Scientist: The binder covers a mostly helical surface on a chemotaxis protein from a Lachnospiraceae bacterium, where hydrophobic side chains lie among charged ones.

The target is: MTTQDREFLDRINKYSEEVLKDIDPQTTHVSEQLNKLRPIMEELASELNMNIEDVFIKYMDLASEQGVEAENKYREDLGPDFDFKL

The starting nanobody is: QVQLQESGGGLVQTGGSLRLSCKASGRGASSYNMAWSRQAPGKQREFVASISWSGGLTYYSGSVKGRFTVSRDNAKETVYLQMNDLKPEDSAVYYCAATLLGLFLLDLDNYDYWGRGTQVTVSS

Predicted starting complex, target first:
Amino acid sequence: MTTQDREFLDRINKYSEEVLKDIDPQTTHVSEQLNKLRPIMEELASELNMNIEDVFIKYMDLASEQGVEAENKYREDLGPDFDFKL
Amino acid sequence: QVQLQESGGGLVQTGGSLRLSCKASGRGASSYNMAWSRQAPGKQREFVASISWSGGLTYYSGSVKGRFTVSRDNAKETVYLQMNDLKPEDSAVYYCAATLLGLFLLDLDNYDYWGRGTQVTVSS
Repeated sequence: MTTQDREFLDRINKYSEEVLKDIDPQTTHVSEQLNKLRPIMEELASELNMNIEDVFIKYMDLASEQGVEAENKYREDLGPDFDFKL
Repeated sequence: QVQLQESGGGLVQTGGSLRLSCKASGRGASSYNMAWSRQAPGKQREFVASISWSGGLTYYSGSVKGRFTVSRDNAKETVYLQMNDLKPEDSAVYYCAATLLGLFLLDLDNYDYWGRGTQVTVSS
């Protein structure tokens, strides 16, 4: 993992901790939890000149050795409300 | 990329206390979100508690909430599970787990690195 990739991960995870502080993950729909991250994903998409979907994919790949399986598990929960184009 | 080693298990009487430690070694160990799980013989692996990388988020299973406290000391690269008011049903092998994923900290399927476990036995 490169230094740039570590900074990318760290920014998302720092943001996620702040936006998830008052959320109970057991009673909050997965799509709502993912939408909490949309602002940091949009910011990084602009900075890196990437589609927002590619930012999300990059995050999942870097954050988990099971990135492909985790990505597939949560893709179905993203839905049209998340407005990703794959 | 991170290695986890649990310690602090043992035999304790009902109502007693134990403190488990999980030492995380490796590059970027303090950036990992961490969880405790447990498994008793013949039972499924059970989520116990989790803590975010900074310690700012903590979560507990309903069966341990109010009795167990998860905490961390990033300078020592160590996560702790303080277990109070122990009951025979708390007897299990306790495992420490780690992920860089900052979502879904109660879902053990998202944890990539696992320790070898430490046995906790609570006698009546």

How does it sit there?

Colleague: Numbering each chain sequentially, without an antibody scheme, CDR2 gathers around the target's E17, while CDR3 runs across its N13, L20, L37 and Y59 toward E65. Every structure and binding effect here is computed, not measured.

Scientist: Would you label the binder change G55I a gain, a loss or neutral?

Colleague: A large predicted loss. G55, in CDR2, only grazes the target's E17, and with isoleucine no reliable pose emerges. The loop may tolerate a beta-branched residue poorly, but there are no contacts to confirm that.

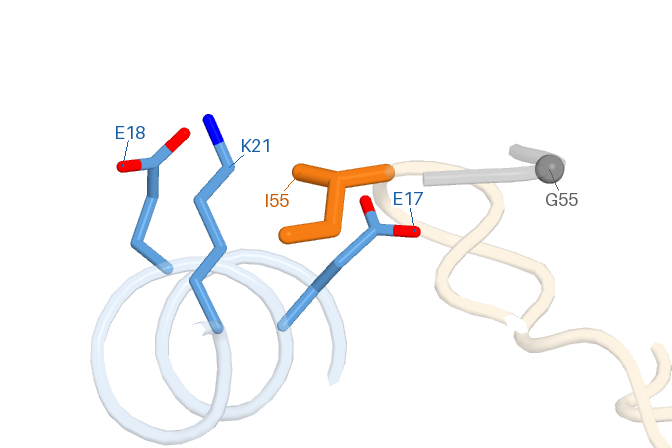
G55I laid onto the parent's pose near target E17, E18 and K21, with the old residue gray, the new orange and the target's blue. Only one of the repeated predictions is pictured each time, with dashes for its possible hydrogen bonds; the text goes by what most predictions agree on, which may be fewer bonds.

Scientist: Is L101F deleterious to binding?

Colleague: Yes, strongly, in the prediction. This CDR3 leucine rests against the target's Y59, M60 and A63. Phenylalanine trades M60 for Y74, and the binder's G102 loses its backbone hydrogen bond to target S16. The ring probably fits less well than leucine.

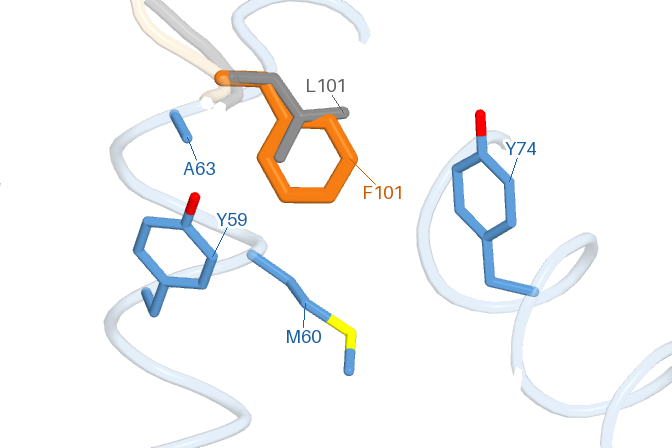
L101F with target Y59, M60, A63 and Y74.

Scientist: I'm tempted to drop L101T. Would I miss a better binder?

Colleague: No, predicted binding declines sharply. Threonine keeps the target's Y59 and M60 but misses A63, and the bond to S16 goes again. With both a larger and a smaller residue faring badly, this site seems to need leucine's shape.

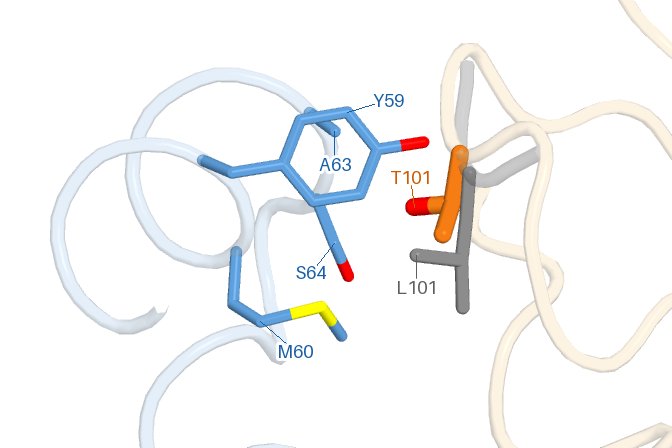
L101T with target Y59, M60, A63 and S64.

Scientist: Is Y113R an upgrade over the parent?

Colleague: No, it's a predicted downgrade. The CDR3 tyrosine both hydrogen-bonds to the target's E65 and lies against it. Arginine forms a salt bridge instead, which may not repay the lost packing, and the binder's D112 ends up close to that same negative charge.

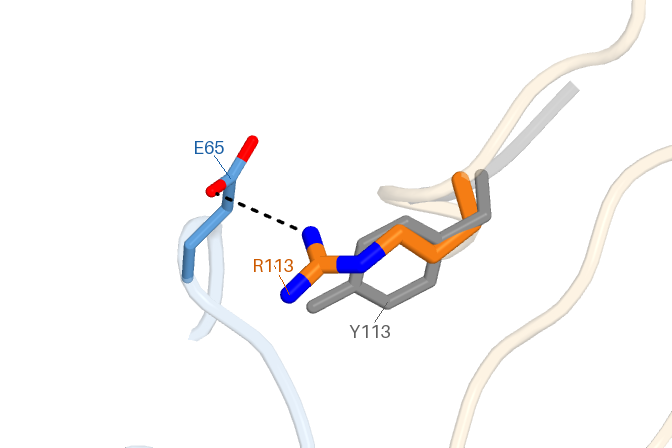
Y113R with target E65.

Scientist: Gain, loss or neutral for L103V?

Colleague: A heavy loss is predicted. In CDR3, L103 reaches the target's L20 and L37, while valine retains only L37. The salt bridge from binder D107 to target K73 also disappears, so shortening this side chain may unsettle the wider loop.

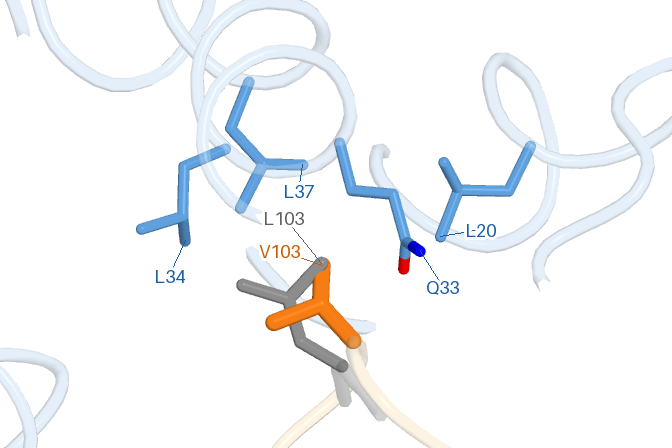
L103V with target L20, Q33, L34 and L37.

Scientist: Does S52G harm binding?

Colleague: Yes, the modelled harm is large. This CDR2 serine hydrogen-bonds to the target's E17, and glycine makes no lasting contact. A hydroxyl is a good partner for a carboxylate, and removing it likely weakens the loop's hold.

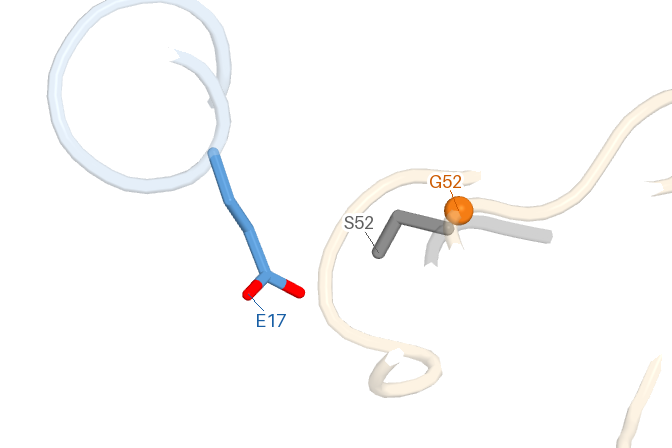
S52G with target E17.

Scientist: If I set G55R aside, would I be overlooking an improvement?

Colleague: No, it's predicted to bind about the same, so the parent stays. Unlike glycine, arginine packs against the target's E17, bonds to it through the backbone and forms a salt bridge with E18. But it nears the target's positive K21, and binder S54 and G56 lose their bonds to E17. These effects plausibly cancel, and size alone can't explain the isoleucine result.

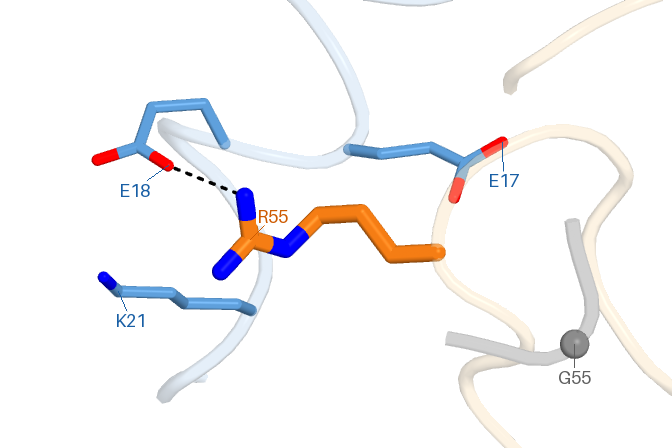
G55R with target E17, E18 and K21, the parent laid onto the new pose.

Scientist: Would D112L be a step up?

Colleague: No, a long step down in predicted binding. The CDR3 aspartate hydrogen-bonds to the target's S64 and the backbone of E65. Leucine lies against A63, Q66 and G67 instead, and the salt bridge to target K73 is lost. This spot probably suits a polar side chain better.

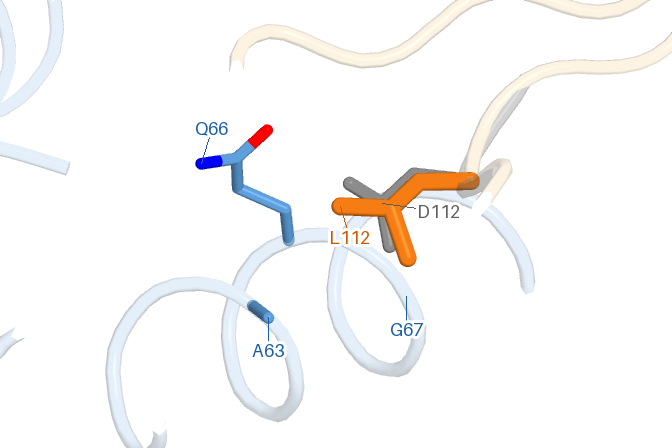
D112L with target A63, Q66 and G67, the parent laid onto the new pose.

Scientist: How would you classify L100F?

Colleague: As a large computed loss. Both residues at this CDR3 position touch the target's L9 and A63 and make a backbone bond to N13, so their own contacts don't explain it. Binder L103 and F104 lose target L20 and Q33 respectively, suggesting that the ring displaces the loop.

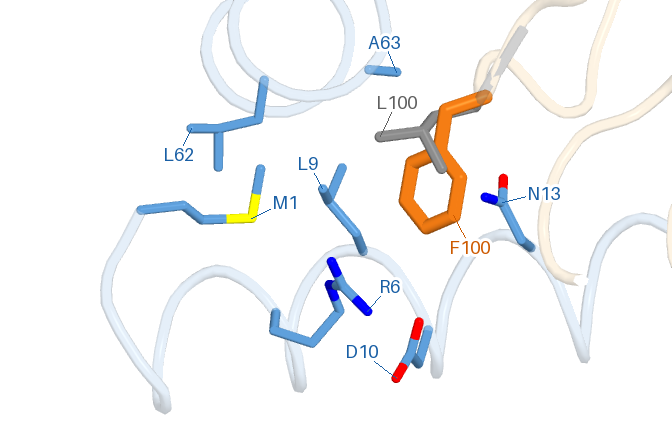
L100F with target M1, R6, L9, D10, N13, L62 and A63.

Scientist: Is G55D detrimental?

Colleague: Yes, severely, according to the prediction. Glycine's light touch on the target's E17 gives way to no trustworthy pose at all. Repulsion from E17 and E18 is plausible, whereas arginine could pair with E18, though charge wouldn't account for isoleucine.

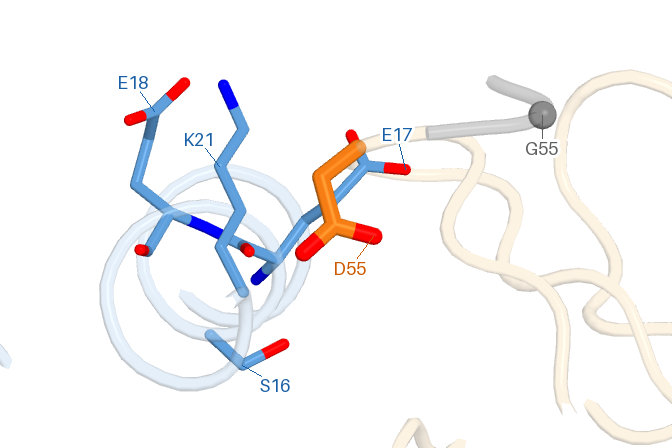
G55D laid onto the parent's pose near target S16, E17, E18 and K21.

Scientist: Suppose I leave out N110D. Do I miss a better binder?

Colleague: Yes, keep it; it's predicted to bind better and becomes the parent. The CDR3 asparagine hydrogen-bonds to the target's Y74, whereas aspartate has no consistent partner. The pose shifts: binder W53 and Y59 gain hydrogen bonds to target E17 and Q26, and binder L103 moves from L20 and L37 to L34. The benefit may come from that rearrangement, since the aspartate's own contacts don't explain it.

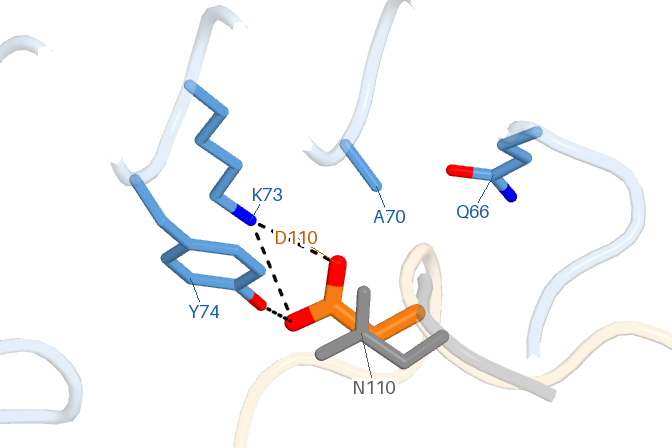
N110D with target Q66, A70, K73 and Y74.

Scientist: Does F104V improve on this parent?

Colleague: Yes, it's a predicted upgrade, and we carry it forward. In the shifted pose, F104 of CDR3 lies against the target's L20, I23 and P25, with a backbone bond to Q33. Valine keeps all but L20. A compact hydrophobic group may sit more easily here, though no new contact accounts for the gain.

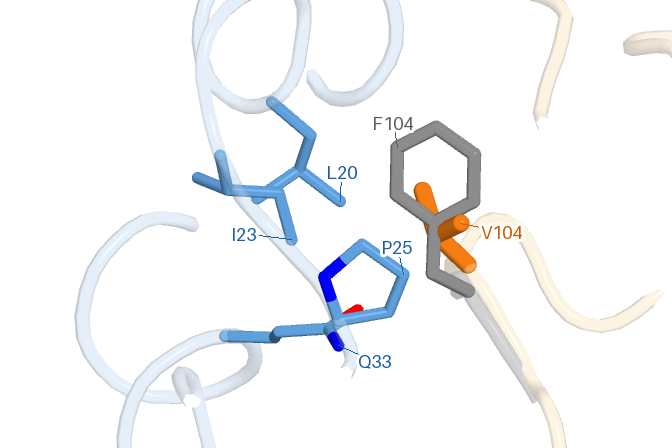
F104V with target L20, I23, P25 and Q33.

Scientist: What label does L106Y get?

Colleague: Loss, and a large one in the model. Leucine and tyrosine at this CDR3 position both rest on the target's P25 and Q26. Farther along, binder D109 and D112 lose hydrogen bonds to target Q66 and E65. Perhaps accommodating the ring pulls that stretch away.

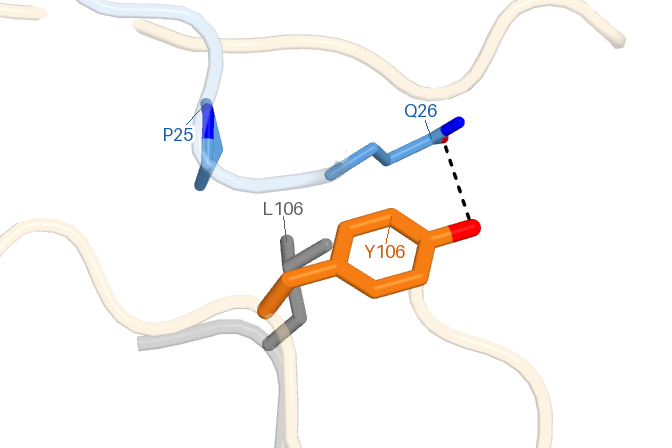
L106Y with target P25 and Q26.

Scientist: Are L106I and D112N together deleterious?

Colleague: No, the pair is predicted to be advantageous and gives the new parent. Isoleucine keeps leucine's contacts with the target's P25 and Q26. Asparagine gives up aspartate's bond to the E65 backbone and only brushes A63 and S64. Binder Y32 and L100 now engage E65, although D107 loses target K73. Removing a negative charge near E65 while staying polar may help, but neither change appears alone, so neither can take the credit.

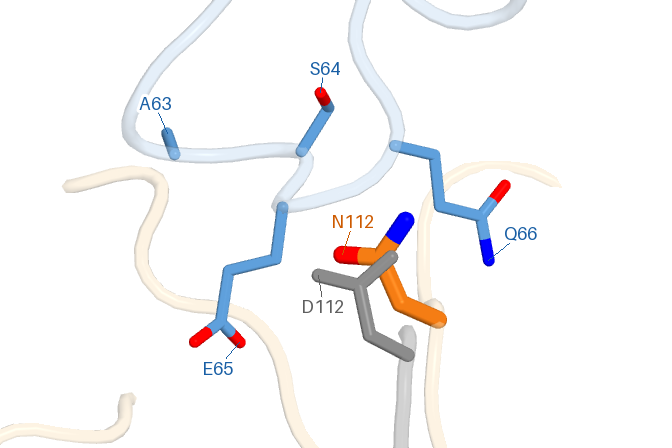
D112N with target A63, S64, E65 and Q66.

Scientist: Could I skip Y59R with L103W and not miss a stronger binder?

Colleague: Yes, skip it; predicted binding falls steeply. The binder's Y59, in CDR2, hydrogen-bonds to target D24 and Q26 and rests on P25, while L103 packs against Q33 and L34. With both changed, no dependable pose is found. Losing the tyrosine, crowding by tryptophan, or both could be responsible.

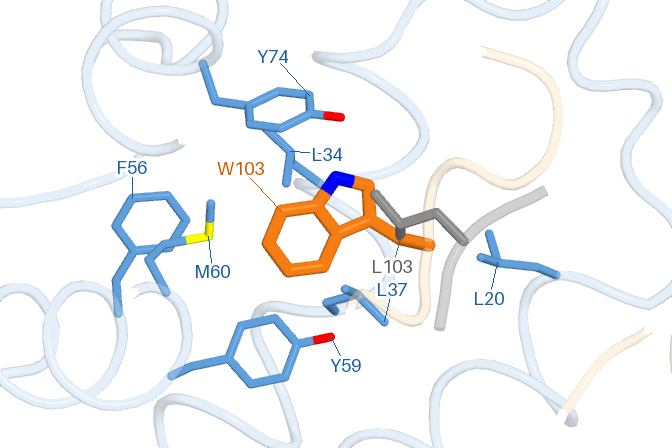
L103W with target L20, L34, L37, F56, Y59, M60 and Y74.

Scientist: Is G102S an upgrade?

Colleague: No, the prediction makes it a downgrade. This CDR3 glycine bonds through its backbone to the target's N13, S16 and Y59. Serine adds packing on I12 and N13 and still bonds to N13 and Y59, but S16 is lost, as is binder L100's bond to N13. Having no side chain probably lets the backbone settle closer.

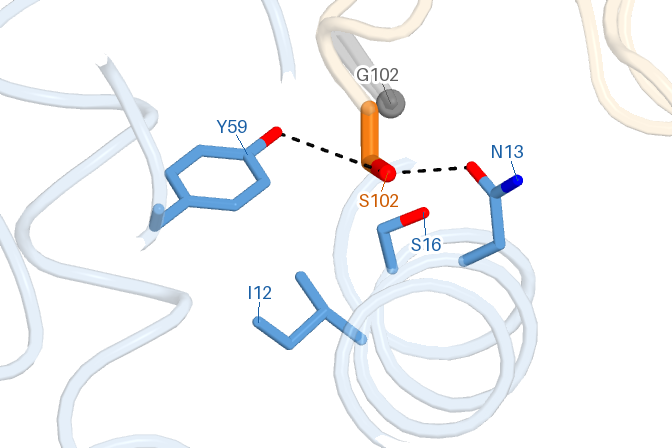
G102S with target I12, N13, S16 and Y59.

Scientist: And L105S: gain, loss or neutral?

Colleague: A large predicted loss. This CDR3 leucine only skims the target's V30, and serine holds no regular contact, which hardly explains so big an effect. Binder L57 also leaves target L20. The leucine may support the loop's own shape.

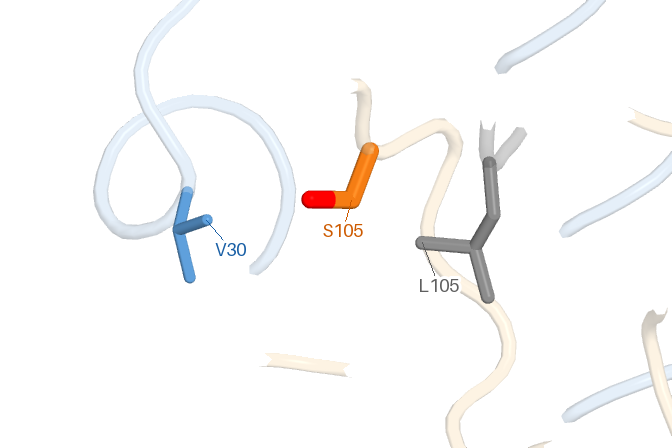
L105S with target V30.

Scientist: Which design comes out best overall?

Colleague: The one carrying F104V, L106I, N110D and D112N. It's predicted to bind far better than the start, with a confidently modelled interface in which D110 forms a salt bridge with the target's K73, though it also lies near the negative D77.

Its sequence is: QVQLQESGGGLVQTGGSLRLSCKASGRGASSYNMAWSRQAPGKQREFVASISWSGGLTYYSGSVKGRFTVSRDNAKETVYLQMNDLKPEDSAVYYCAATLLGLVLIDLDDYNYWGRGTQVTVSS

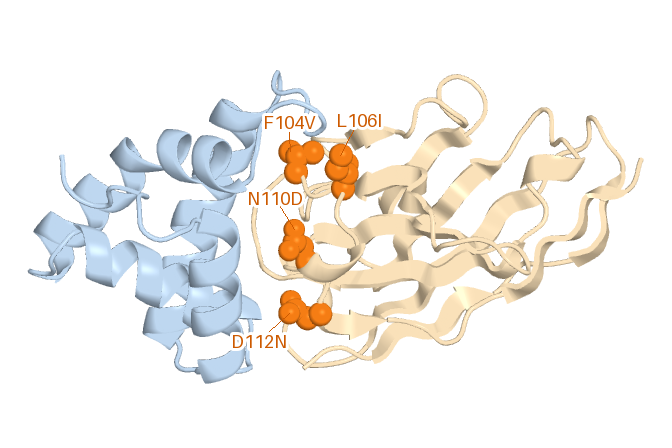
The final complex, with the target pale blue, the binder pale orange and side chains that differ from the start as orange spheres.

Scientist: So what does this target want from a binder?

Colleague: The predictions favor hydrogen-bond donors around the target's E17, supplied by binder S52, W53, S54 and the neighboring backbone. In CDR3 they favor leucines at 100, 101, 103 and 105, and glycine at 102, whose backbone meets target N13, S16 and Y59. Compact hydrophobic residues, V104 and I106, suit the surface around target P25, which the binder's Y59 also covers. Toward target E65 and K73, they favor tyrosine at 113, aspartate at 110 and a polar residue at 112, with asparagine supported only alongside I106.

They argue against aromatic rings at 100, 101 and 106, smaller residues at 52, 101, 103 and 105, isoleucine or aspartate at 55, and leucine at 112. Nor is an added salt bridge enough, since neither arginine at 55 nor arginine at 113 improves predicted binding.